Changes to a minibinder against YedY

The starting design was a helical minibinder of 63 residues that lay with its first and third helices against the target, the sulfoxide reductase catalytic subunit YedY. Every structure and binding effect described here was predicted by computation, not measured.

Target sequence: MGQPESRERQGAAQSELPPGQRLQRGWPVTHYGPVPKFKPERWEFRVFGATADGDKHCWNHEEFSALPFETVVADLHCVTKFSMLGAEWGGVATRTIVELAPPAPEVTHVMVWAEYGFSSNLRLADFLSDQTLFATHNGGELLTAEHGFPLRLVVPHLYAWKGPKWVRGIEYMTADRRGFWEERGYHNIGDPWREQRYSYQEEPGDGPEL

Starting design: NKKEEQKKIFEKQDKLYDSLETISEEELVKISKELAKEFKKVGIKAKPAKSKKEYKQLLGQLI

Co-folded model of the target and the binder:
């Protein structure tokens, strides 16, 4: 059957949007606190925690920028009820990082660490999903600082906060721990198609006790 | 129960999100302070906003 997308947008709202989301034109500039100053000579991306070889792995900005570049077209679903459909993201696939710095076999989760102490925890399978990307570009342009320059994580099948702005690394975990927002009453998994916005909606097994 | 209390608080926050473009700044600041107090009662951290701009900035990390 035909795609719903071309009509006055009623089909988009029904088939392409998770429950409770509305279509958003453009990408709003909203952030919690200051925008970090980028210092390329001090910037580093780190993989640590329960790595397969027991060592941490580090890239400076030049090394990270030289990793294979991929483009994905994927949605952004904000817990605050807006969705951007069909955004073009460019960057480094999470699978590339995992291939270069593999987790130990007992790893189940990843903590994504960002500037200012922001973080979000992810199940390993969510971190490794096909469209998940350490994004440097949106719409063919470098990210602005307010949108995460030089690097954010994009986890398109989860709410946007699961992909922090200003990422500086990941920690492999053998037991789950809540990230910044997940400690503050946001759902530990964050699946927009199940409308998992808040921790009160959690079922047994969704995460450690808040 | 505590989950039902949390749900009501988040529903109030969601209503505030929905009204951002039409609500007065004075009313937004008032509701933001009420929400911060309500969240505290259920053990959830929240920062009251002093302006519409600050409230939108508070939400920006969720994007």
């Amino acid at each position: 059957m035909g795609q719903p997308e071309s009509r006055e947008r009623q089909g988009a709202a029904q088939s392409e949007l998770p429950p409770g989301q509305r279509l958003q034109r453009g990408w709003p500039v909203t952030h919690y606190g200051p925008v970090p100053k980028f210092k390329p000579e001090r910037w580093e991306f780190r993989v640590f925690g329960a790595t397969a070889d027991g060592d941490k792995h580090c890239w400076n900005h030049e090394e990270f920028s030289a990793l294979p570049f991929e483009t994905v077209v994927a949605d952004l679903h904000c817990v605050t009820k807006f969705s951007m459909l069909g955004a073009e993201w460019g960057g480094v696939a999470t699978r590339t990082i995992v291939e270069l710095a593999p987790p130990a076999p007992e790893v189940t989760h990843v903590m994504v660490w960002a500037e200012y102490g922001f973080s979000s925890n992810l199940r390993l399978a969510d971190f490794l999903s096909d469209q998940t990307l350490f994004a440097t570009h949106n719409g063919g342009e470098l990210l602005t600082a307010e949108h995460g320059f030089p690097l954010r994580l994009v986890v398109p099948h989860l709410y946007a906060w699961k992909g922090p702005k200003w990422v500086r690394g990941i920690e492999y975990m053998t037991a789950d721990r809540r990230g910044f927002w997940e400690e503050r009453g946001y759902h530990n998994i964050g699946d927009p198609w199940r409308e998992q916005r808040y921790s009160y909606q959690e079922e047994p097994g969704d995460g450690p006790e808040l | 129960n505590k989950k039902e209390e949390q749900k009501k608080i988040f529903e109030k926050q969601d209503k505030l999100y929905d009204s951002l473009e039409t609500i007065s700044e004075e009313e937004l600041v008032k509701i933001s302070k009420e929400l911060a107090k309500e969240f505290k009662k259920v053990g959830i951290k929240a920062k009251p906003a002093k302006s519409k701009k600050e409230y939108k900035q508070l939400l920006g990390q969720l994007i």

On the binder's first helix, Phe10 rested against target Gly185, Tyr198 and Tyr200. Near the binder's C-terminus, Gln61 met target Phe118, Trp166 and Trp181, while its neighbour Leu62 sat among target Val79, Trp161, Trp181 and Tyr186. Each variant was made from the best design so far, called the template, and compared with it.

The Gly60Ser variant was predicted to bind more strongly than the starting design. This third-helix position kept its backbone hydrogen bond to target Lys165, and the new side chain touched target Tyr32. Serine may have filled a small gap while making the backbone less flexible. The variant became the template.

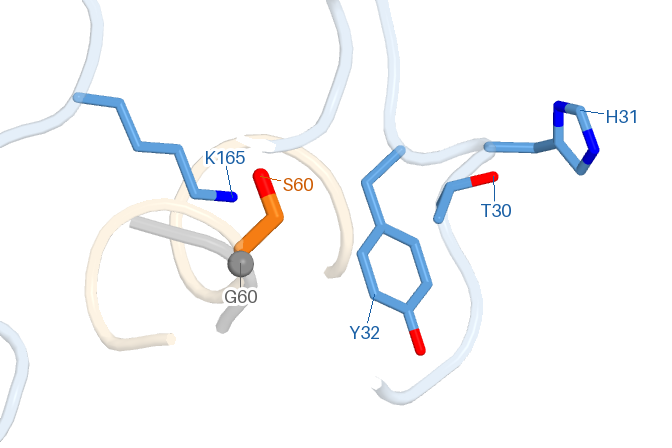
Gly60Ser, with the old residue in gray, the new side chain in orange, and target Thr30, His31, Tyr32 and Lys165 in blue. These views use one predicted model apiece and draw its polar contacts as dashes; the text counts only contacts that most of the models share.

With Gln13His + Ala46Ser, predicted binding improved. On the first helix, glutamine had only grazed target Tyr186, whereas histidine lay against target Tyr198, plausibly because a flat ring suits an aromatic surface. Loop residue 46 had no lasting target contact in either form. Histidine was thus the likelier contributor, though neither change was tested alone. Both were carried forward.

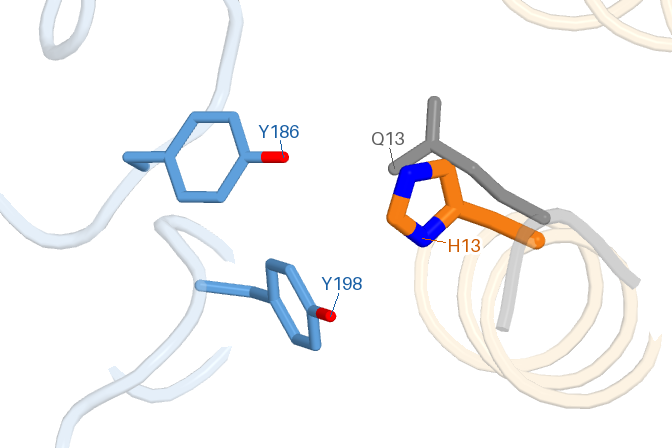
Gln13His beside target Tyr186 and Tyr198.

Gln57Thr + Ile63Asp gave essentially no change in computed binding. Threonine, on the third helix, stayed against target Tyr32 and hydrogen-bonded to its backbone. The terminal aspartate traded packing against target Thr30 for a hydrogen bond and kept the backbone bond to target Arg152. The new polar bonds may only have repaid the cost of shedding water. Neither change was kept.

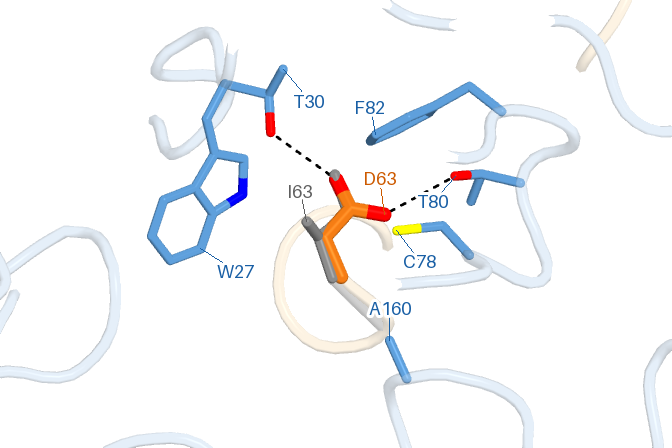
Ile63Asp near target Trp27, Thr30, Cys78 and Phe82.

The expected effect of Ser60Leu on affinity was detrimental. In the current template, serine hydrogen-bonded to target His31. Leucine gave up that bond and touched target Tyr32, Glu146 and Trp166 instead. Since serine had also beaten glycine, the site seemed to prefer a small polar side chain, and Ser60 stayed.

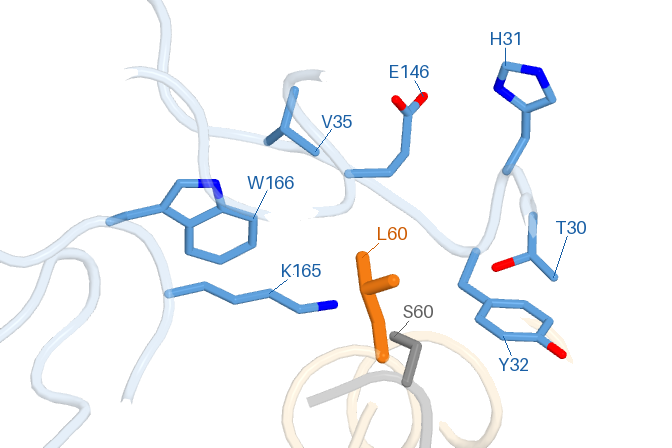
Ser60Leu among target His31, Tyr32, Glu146, Lys165 and Trp166.

When Leu62Glu was tried, modelled binding dropped sharply. Leucine had nestled against target Val79, Thr80, Trp161, Trp181 and Tyr186, but glutamate made only glancing contacts, and binder Ile63 lost its backbone bond to target Arg152. Placing a carboxylate in this largely hydrophobic pocket was probably costly. The template kept leucine.

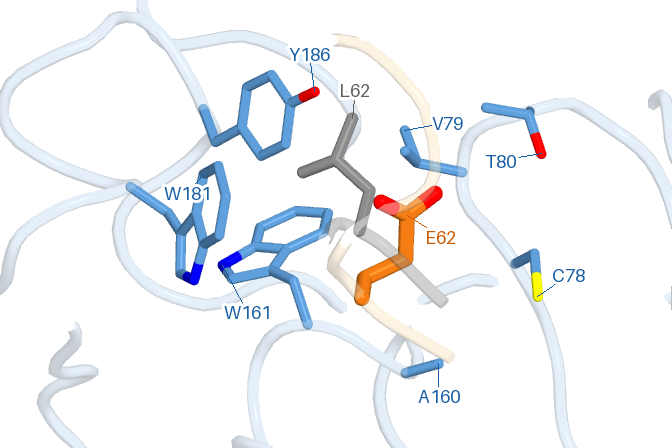
Leu62Glu among target Val79, Thr80, Trp161, Trp181 and Tyr186.

The Phe10Leu + Leu58Ser variant's predicted grip was far looser than the template's. Phe10 had covered target Gly185, Tyr198 and Tyr200, and binder Leu58 had leaned on target Trp181. The variant could not be placed reliably on the target, so its contacts were unknown. Trimming hydrophobic side chains on both contacting helices may have removed too much support, and the pair was discarded.

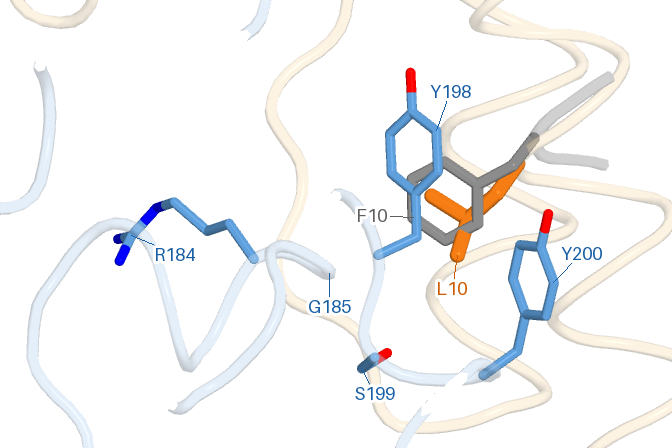
Phe10Leu with target Gly185, Tyr198 and Tyr200.

Phe10Val + Tyr17Leu appeared, in the model, to bind much less strongly. Valine still reached target Tyr198 and Tyr200 but no longer Gly185. Farther along the first helix, leucine lost the packing and hydrogen bond that tyrosine had made with target Thr80. Either loss could have mattered, as could valine's poor fit to helices. Neither change was retained.

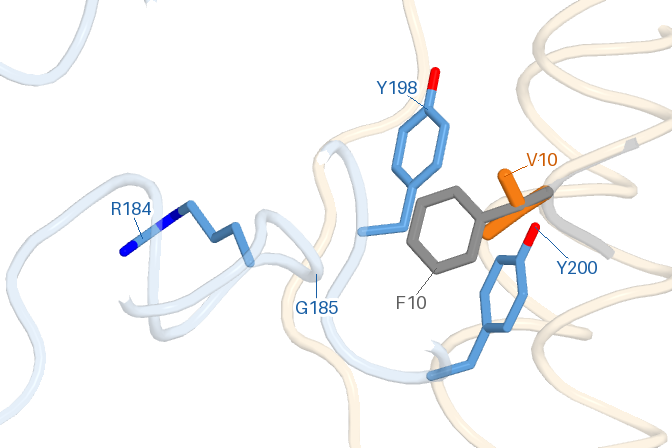
Phe10Val near target Arg184, Gly185, Tyr198 and Tyr200.

With Lys7Met + Gln61Asn, predicted binding persisted about unchanged. Methionine lay against target Tyr200 as lysine had, suggesting that this first-helix contact did not need a charge. The shorter asparagine kept target Phe118 and Trp166 but lost Trp181, perhaps offset by a new backbone bond between binder Leu62 and target Trp161. The template stayed as it was.

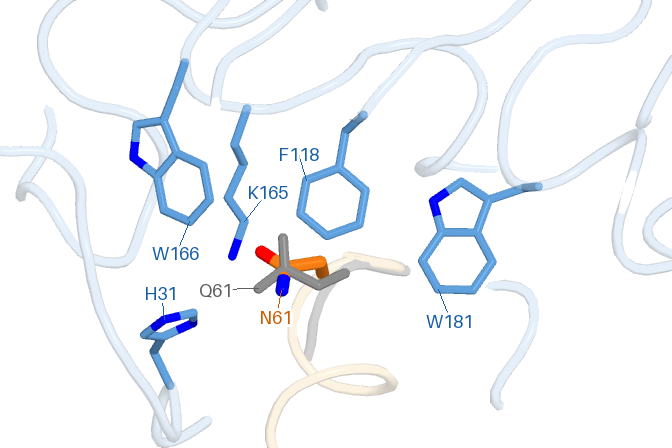
Gln61Asn beside target Phe118, Trp166 and Trp181.

Phe10Tyr + Asp14Leu made a far worse binder by prediction. Tyrosine kept phenylalanine's packing and added hydrogen bonds to target Ser199 and the Gly185 backbone. One helical turn away, leucine still touched target Tyr198 but lost aspartate's hydrogen bond to it. That loss, or the cost of burying a new hydroxyl, may have outweighed the added bonds. Both changes were dropped.

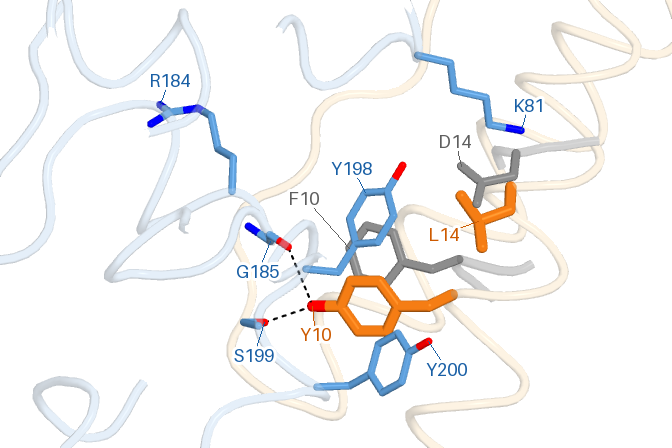
Phe10Tyr + Asp14Leu with target Lys81, Gly185, Tyr198, Ser199 and Tyr200.

The computed effect of Asp18Pro on affinity was strongly detrimental. Aspartate's salt bridge to target Lys81 vanished, and proline made no stable contact. Binder Tyr17 also lost its hydrogen bond to target Thr80. Proline lacks the amide hydrogen that helices rely on, so it may have distorted the first helix as well. Asp18 remained.

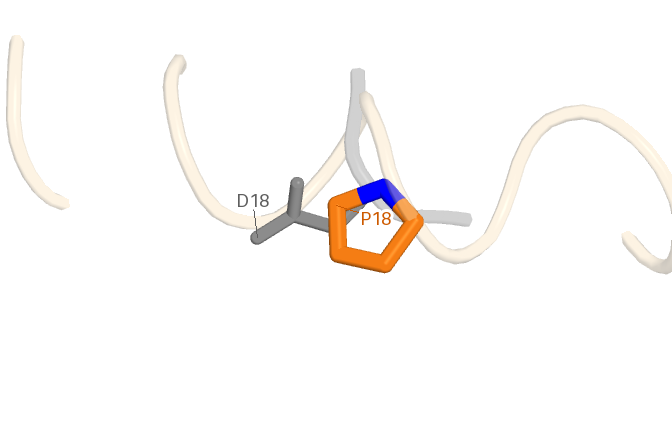
Asp18Pro, with the old binder laid onto the new pose and no target residue near enough to draw.

On trying Lys3Arg + Gln61Leu, modelled binding rose. Near the start of the first helix, lysine had bonded to the backbone of target Glu202. Arginine kept that bond, added packing and a hydrogen bond with target Tyr200, and formed a salt bridge with target Glu203. Leucine met the same aromatic residues as glutamine, target Phe118, Trp166 and Trp181, with a more hydrophobic surface. Either change could have helped, and both entered the template.

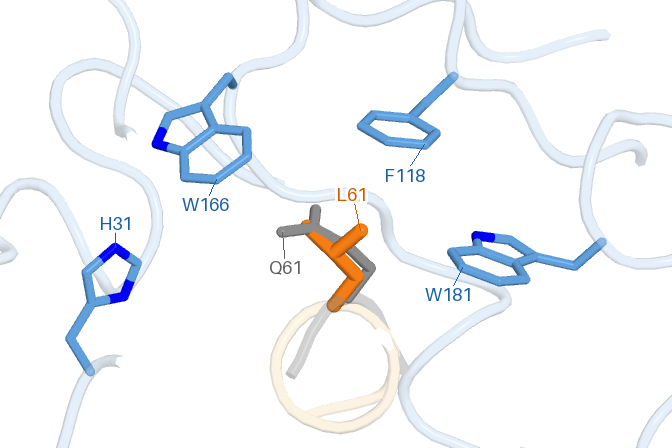
Gln61Leu among target His31, Phe118, Trp166 and Trp181.

The Tyr17Met + Leu61Arg variant's grip was predicted to be tighter than the template's. Methionine gave up the hydrogen bond to target Thr80 and only brushed the surface. Arginine kept target Phe118 and Trp166 and exchanged Trp181 for Tyr116, possibly benefiting from the attraction between a positive charge and aromatic rings. Elsewhere, binder His13 gained a hydrogen bond to target Tyr186, and binder Leu58 reached target Phe118 and Phe180. The credit could not be divided, and both changes were carried forward.

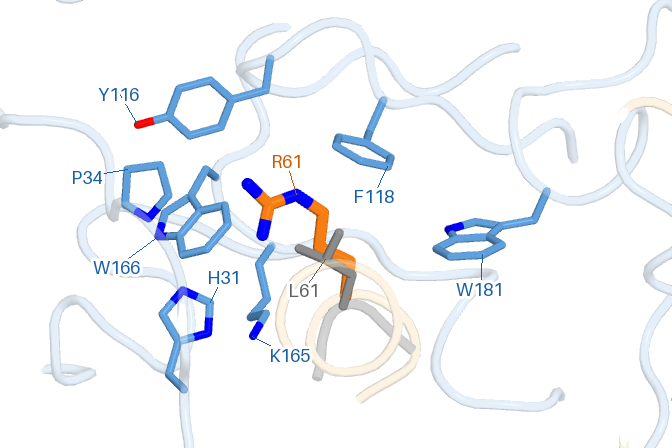
Leu61Arg with target Tyr116, Phe118, Trp166 and Trp181.

Lys7Val + Lys45Glu yielded a much worse binder in the model. Valine preserved the contact with target Tyr200. In the binder's loop, Lys45 had lain along target Glu183 and Arg184, forming a salt bridge with the former, whereas glutamate merely grazed Arg184. Reversing the charge beside an acidic residue was the likelier cause, although valine might also have weakened the helix. The pair was set aside.

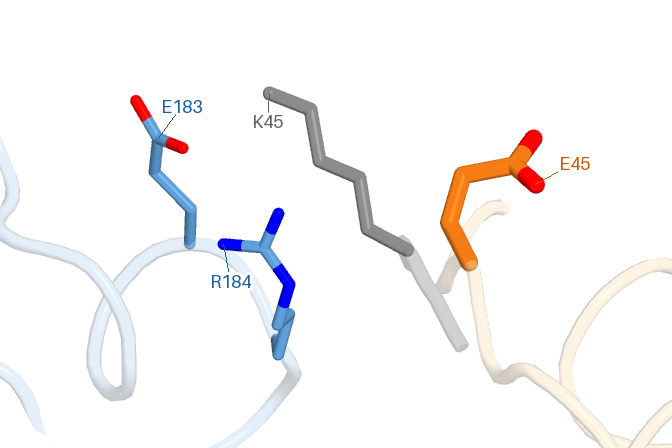
Lys45Glu beside target Glu183 and Arg184.

For Leu62Ala, no appreciable effect on affinity was expected. Alanine lost most of leucine's packing but still touched target Trp181 and gained a backbone-to-backbone hydrogen bond with target Trp161. Taken with the glutamate result, this suggested that the pocket tolerated lost bulk much better than a negative charge. The template again kept leucine.

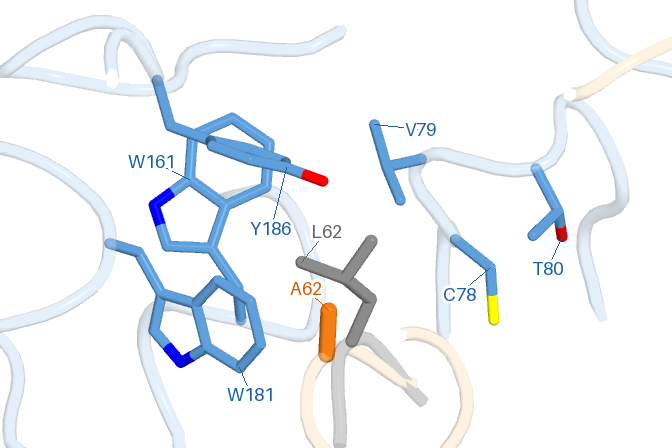
Leu62Ala among target Val79, Thr80, Trp161, Trp181 and Tyr186.

When Gln6Glu + Ile63Phe was tried, computed binding held steady. Glutamate, on the first helix, rested on target Tyr200 as glutamine had. Phenylalanine touched target Cys78 in place of Phe82 and kept the backbone bond to target Arg152, which may have mattered more than the terminal side chain. Neither change was adopted.

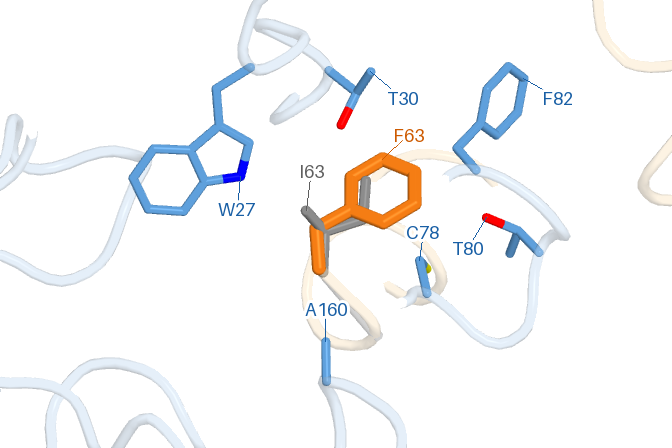
Ile63Phe near target Trp27, Thr30, Cys78 and Phe82.

The best design overall carried Lys3Arg + Gln13His + Tyr17Met + Ala46Ser + Gly60Ser + Gln61Arg. It was predicted to bind far better than the starting design, and its interface was modelled with confidence.

Final design: NKREEQKKIFEKHDKLMDSLETISEEELVKISKELAKEFKKVGIKSKPAKSKKEYKQLLSRLI

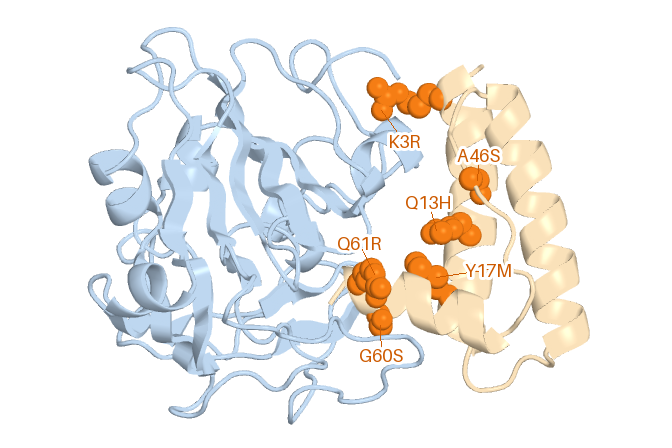
The whole final complex, with the target pale blue, the binder pale orange, and side chains that differ from the start as orange spheres.

The predictions favored a binder that covered two aromatic patches on YedY. Around target Tyr198 and Tyr200, they favored a first helix with phenylalanine at 10, histidine at 13 and an arginine at 3 reaching target Glu203. Complementary charges flanked this patch, with binder Asp14 and Asp18 facing target Lys81 and binder Lys45 facing target Glu183. Around the target's Phe118 and tryptophans, they favored a third helix with leucine at 58, a small polar serine at 60, arginine or leucine at 61 and a nonpolar residue at 62. Binder position 63 accepted varied side chains while its backbone held target Arg152.

Single changes argued against leucine at binder position 60, glutamate at 62 and proline at 18. Paired changes, whose parts could not be judged separately, argued against replacing binder Phe10, removing Asp14 or Leu58, and reversing the charge of Lys45. The preferences at binder positions 3, 13 and 61 likewise rested on paired changes.